# Substitutions in a minibinder against a sigma-70 region 4 protein

The starting design was an 80-residue helical minibinder directed at an RNA polymerase sigma-70 region 4 domain-containing protein from Actinomycetaceae. All structures and binding effects here were predicted by computation, and none was measured.

Target sequence: MSRTHVRAFRDHGWWGLELTVNGEIYHSQARRLDEISDIVADALNLLNIENHGFDLVIDVGSTAETIAQAKKLSRQAHELQARASQATREAAASLRSSGMTVREVAEIMELSPGRISKILQTA

Starting design: DAEKLHMKLMPEMPDGFYGYGHAIMQIMREAKRTGRVEEAARLLREEFRAFKEEMRVKDPEAVNAIVERLIEALREEARQ

Modelled complex:
Amino acid sequence: MSRTHVRAFRDHGWWGLELTVNGEIYHSQARRLDEISDIVADALNLLNIENHGFDLVIDVGSTAETIAQAKKLSRQAHELQARASQATREAAASLRSSGMTVREVAEIMELSPGRISKILQTA
Amino acid sequence: DAEKLHMKLMPEMPDGFYGYGHAIMQIMREAKRTGRVEEAARLLREEFRAFKEEMRVKDPEAVNAIVERLIEALREEARQ
């Protein structure tokens, strides 16, 4: 008697399911991982195969590739935040040097006066 | 068996097909329950047309060939 082996992988917002049982490969799909048990049971019933449970592997792609992408996105977010902070400081300094009060700068830039004061102090 | 054939044919489909597979299975099950095979054939062709459009399938004739294989499997079941 063989247990069913299930590999779940992402496909455009769905989980594709690869079911291997009795040397044959069949395919199904789930919206959420918690549906897989019922879907496997239904598939085995359709195939007239006795259900002895299943083993599940969740395939989200290469672990190294996933880690590399997360690190890349984290670096890009950090760089973008630094660029935004610099642009904010330059705008505040420009408005201040034109004669505006801290409150006026804050109102224009939609930031708190305390935040504007802090930004201008770190110049 | 049309449902079994469908379960084996999914990897031959273009990317993005697995979400459509749910509706296709329901259409085939209703046909098996009711015997309304030609109504199911129409619904299957409509579902695959939507898939081809949404995913901008590059070889729609390959998809059409698979659809007709599924429909013929449904017809064979109905003859039994």

The binder's first helix lay across the target's strands and an adjoining helix. Binder M7 rested on target Y26 and A43 and shared a backbone hydrogen bond with target H27. The following loop met target D11 and H12, while the second helix reached target W14, Q29 and D42. From the third helix, binder M55 touched target H12.

Each mutant was made from the current lead, initially this design, and compared with it. Substitutions always refer to the binder.

## Y18A

With Y18A, binding was expected to stay level with the starting design, which remained the lead. The tyrosine, in the second helix, had contacted target F9, D11, G16, H27, S28 and Q29 and hydrogen-bonded to H27. Alanine touched only target D11 and W14 but kept the backbone hydrogen bond to D11, which may have cushioned the loss of the ring.

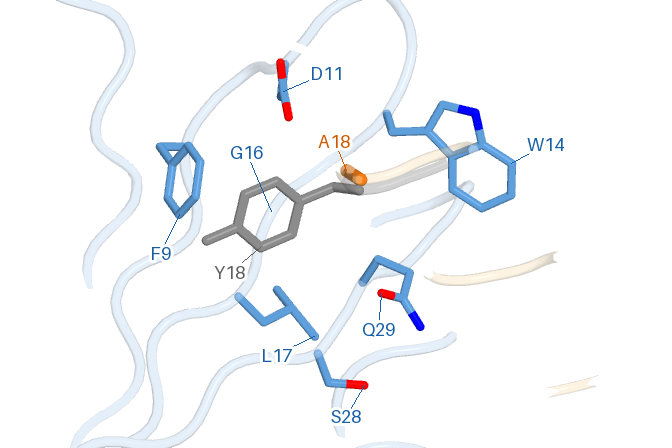
Y18A near target F9, D11 and W14, with the old side chain gray, the new one orange and target residues blue. Throughout, dashed lines are the polar contacts of just the one model drawn; the text counts only contacts that most of the models share.

## M10S and G16N

When M10S and G16N were made together, predicted binding went down. M10, in the first helix, had rested against target H27 and S28, and the loop glycine's backbone had hydrogen-bonded to target D11 and H12. The mutant could not be placed reliably. Lost packing or a disturbed loop could each have been responsible.

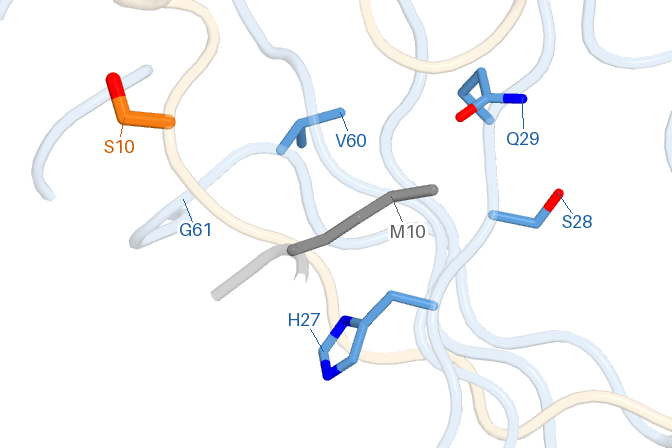
M10S, laid onto the earlier design's pose, near target H27, S28 and Q29.

## D15P

The modelled interface of D15P was better than that of the current lead, and the substitution was carried forward. Both residues at this loop position only grazed target D11 and H12, so contacts did not explain the gain. Removing a negative charge near target D11 may have eased repulsion.

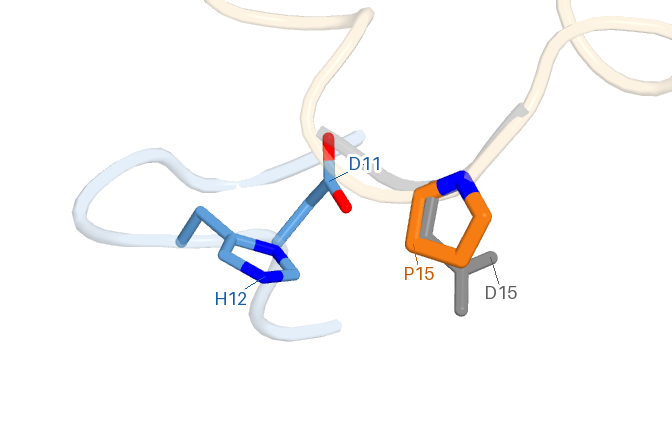
D15P beside target D11 and H12.

## Y18I

Y18I was predicted to hurt binding severely. No dependable bound arrangement emerged to show what replaced the tyrosine's broad contact with the target's strands. Isoleucine branches close to the backbone, so it may have crowded a site that alanine could fit.

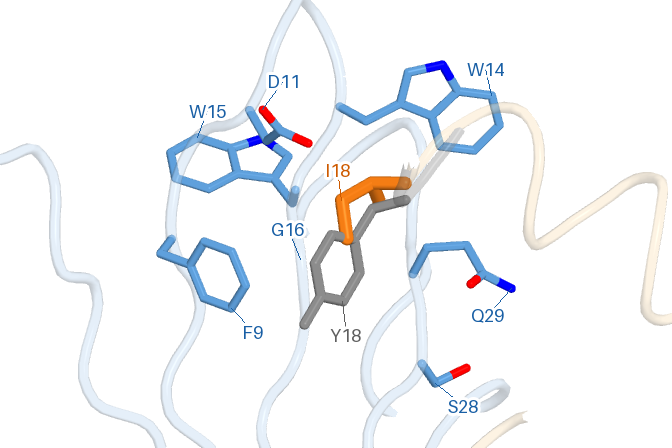
Y18I near target F9, D11, W14 and Q29.

## M10A

With M10A, the complex was expected to form far less readily. The mutant's position on the target was uncertain, but alanine was probably too short to replace methionine's flexible, nonpolar reach toward target H27 and S28.

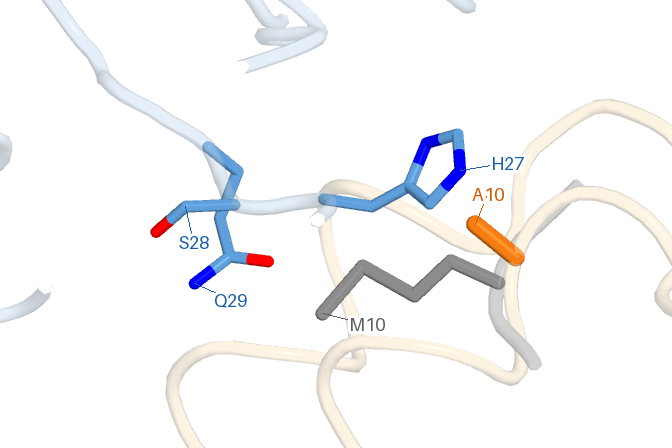
M10A near target H27, S28 and Q29.

## H22P

When H22P was introduced, predicted binding improved, and it joined D15P in the lead. Histidine and proline both sat against target W14 and Q29 from the second helix. Although proline often disrupts helices, a compact nonpolar side chain may have suited the tryptophan's surface better.

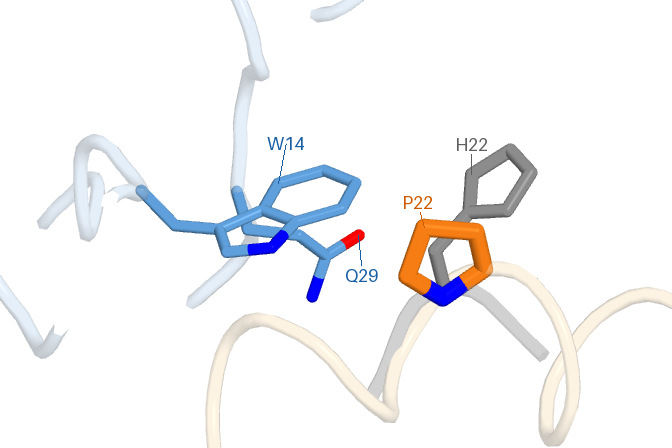
H22P beside target W14 and Q29.

## P22E

With P22E, binding was expected to decrease relative to the current lead. Glutamate scarcely reached target W14 and Q29, where proline had nestled, and binder M10 lost contact with target S28. A charged group that prefers water was plausibly a poor partner for this partly aromatic patch.

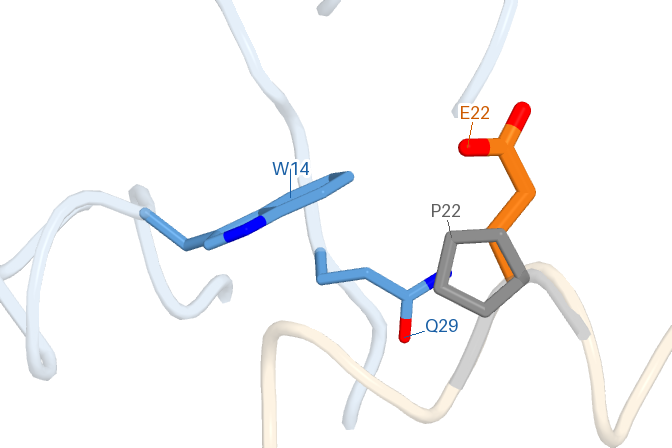
P22E beside target W14 and Q29.

## K8R

When K8R was made, predicted binding stayed about the same, and the lead kept lysine. Both side chains extended from the first helix to form a salt bridge with target E24 and lie against target Y26. Arginine added a hydrogen bond to that tyrosine without evident benefit, suggesting that either long, positive residue sufficed.

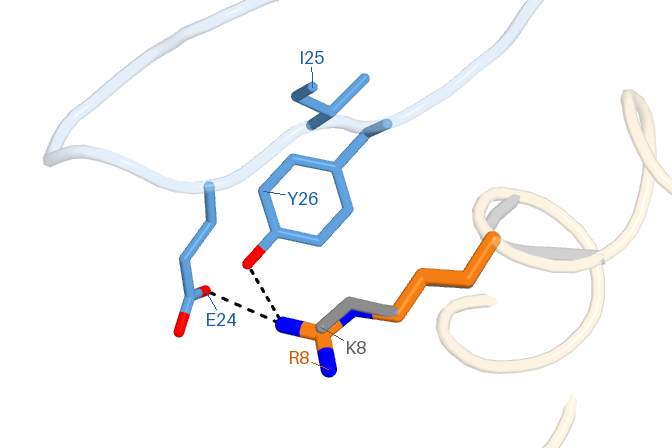
K8R near target E24, I25 and Y26.

## E3L and V67L

The modelled interface with E3L and V67L was better than the current lead's, and both were carried forward. In the first helix, leucine replaced glutamate against target L46, which binder R29 now also touched. Position 67, in the fourth helix, had no consistent target contact before or after. A better hydrophobic match at target L46 was plausible, as was altered packing within the binder, but neither substitution was tested alone.

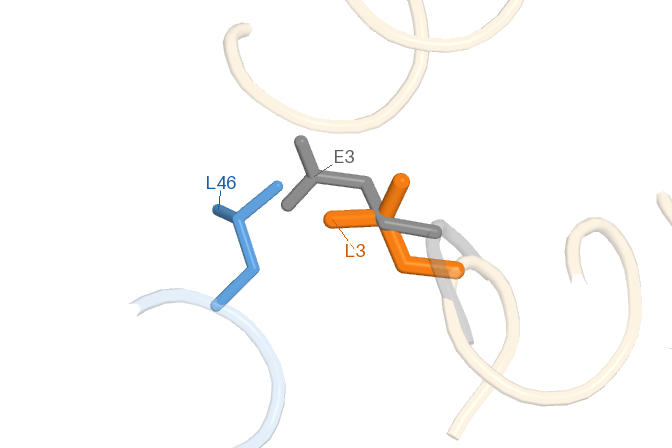
E3L beside target L46.

## P22A

P22A was predicted neither to help nor to hurt binding appreciably, so proline stayed. Alanine preserved the contacts with target W14 and Q29 and added a hydrogen bond from its backbone to Q29, while binder M10 lost touch with target S28. Small size and nonpolar character therefore seemed more important here than proline's ring.

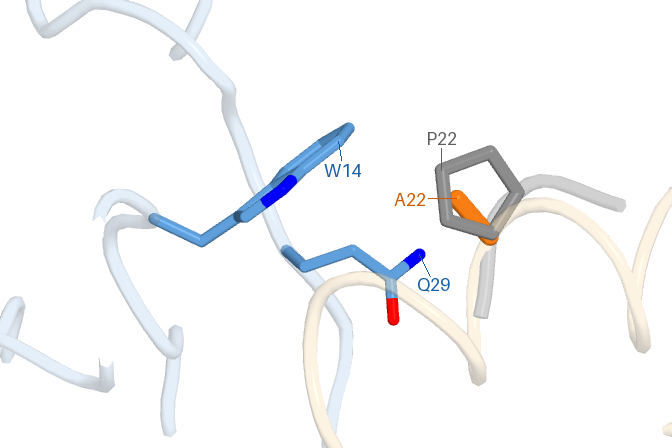
P22A beside target W14 and Q29.

## G16S and Y18R

With G16S and Y18R, the complex was expected to form much less readily. Both original residues had made backbone hydrogen bonds to target D11, and the mutant had no trustworthy placement. Serine might have restricted the loop, or arginine might have fitted the tyrosine's site poorly; their effects could not be separated.

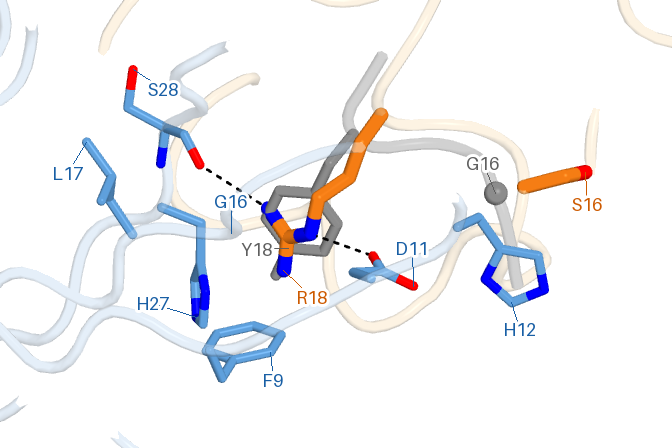
Y18R and G16S near target F9, D11, H12 and H27.

## P11H and G16Y

When P11H and G16Y were introduced, predicted binding declined sharply. P11, in the first helix, had leaned on target H27, and the glycine had bonded to target D11 and H12. The new contacts could not be assigned with confidence. Glycine allows backbone shapes that other residues resist, a possible explanation, although its replacement always came with a second substitution.

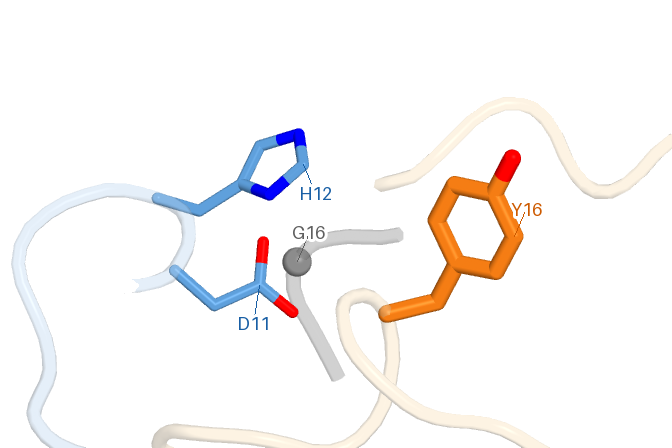
G16Y beside target D11 and H12.

## Y18A in the updated lead

With Y18A in the updated lead, binding was expected to decrease. Alanine again kept the backbone bond to target D11 and gave up the ring's contacts, but this time it did not touch target W14. That difference may have contributed. A substitution tolerated in one background can evidently be costly in another.

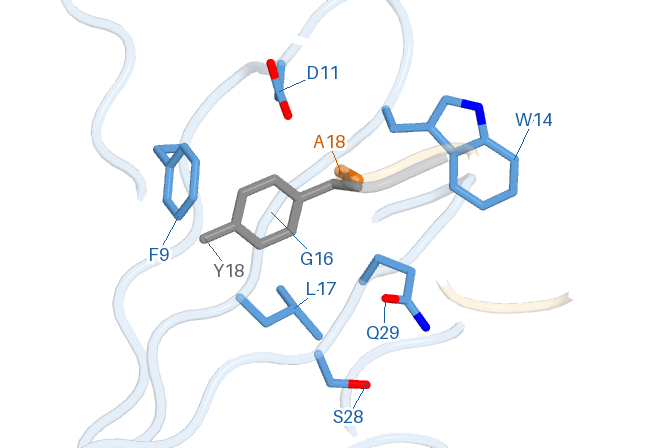
Y18A near target F9, D11, W14 and Q29.

## P15Y

When P15Y was made, predicted binding held roughly steady, and the lead retained proline. Tyrosine pressed more closely against target D11 and H12 and hydrogen-bonded to the H12 backbone, but binder G16 lost its own bond to that histidine. These changes may have cancelled. The result also fitted the idea that shedding aspartate's charge was what mattered here.

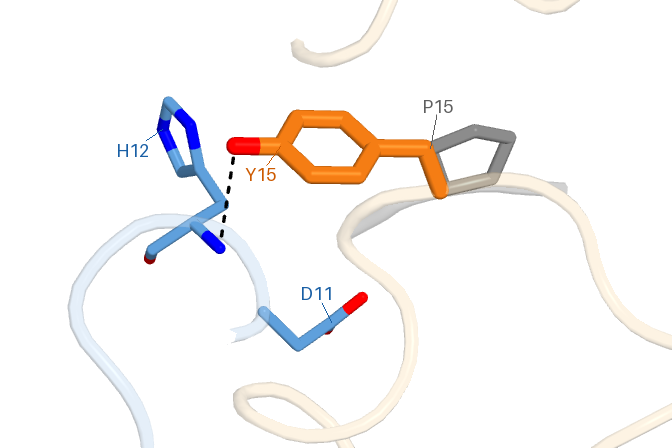
P15Y beside target D11 and H12.

## K4R and G19L

The modelled interface with K4R and G19L was far worse than the current lead's. In the first helix, lysine had lain against target Y26 and L47; arginine hydrogen-bonded to Y26 and the L47 backbone. In the second helix, leucine pressed on target W14, which glycine had only brushed. Meanwhile, binder F17 and Y18 lost their backbone bonds to target D11. Added bulk may have lifted this segment away, though neither substitution could be singled out.

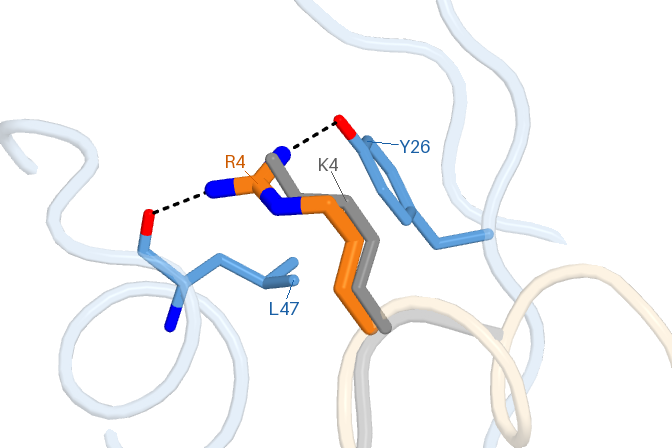
K4R beside target Y26 and L47.

## Y18Q and R29K

Together, Y18Q and R29K were predicted to hurt binding greatly. Lysine, in the second helix, preserved arginine's salt bridge with target D42 and its contact with target L46. Glutamine touched target D11, W14, G16 and Q29 but lacked the hydrogen bond to H27, and the backbone bonds from binder positions 17 and 18 to target D11 disappeared. The contacts pointed toward Y18Q without isolating it.

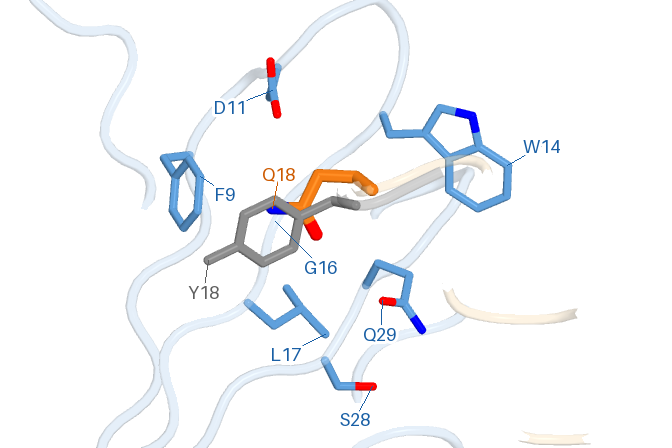
Y18Q near target F9, D11, W14 and Q29.

## The final design

The best design carried E3L, D15P, H22P and V67L. It was predicted to bind far better than the start, with a confidently modelled interface.

Final sequence: DALKLHMKLMPEMPPGFYGYGPAIMQIMREAKRTGRVEEAARLLREEFRAFKEEMRVKDPEAVNAILERLIEALREEARQ

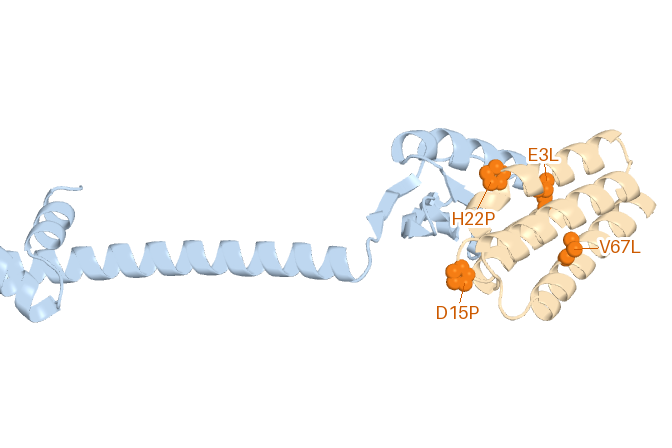
The final complex, with the target pale blue, the binder pale orange and side chains that differ from the start as orange spheres.

## What this target wants from a binder

Along the binder's first helix, the predictions favored methionine at position 10 against target H27 and S28, and accepted lysine or arginine at 8 opposite target E24. Leucine at 3, facing target L46, was favored in combination with V67L. Binder K4, M7, P11, R29 and M55 also lined the interface, but their individual contributions were untested.

In the loop and second helix, the predictions favored an uncharged residue at 15, glycine at 16, tyrosine at 18, and a small nonpolar residue at 22 against target W14. In the best design, the backbone of binder residues 16 to 18 hydrogen-bonded to target D11, an arrangement that appeared worth preserving.

The predictions argued against acidic residues at binder positions 15 and 22, a short side chain at 10, and isoleucine at 18. Less certainly, because the evidence came from paired substitutions, they also discouraged replacing the binder's glycines at 16 and 19.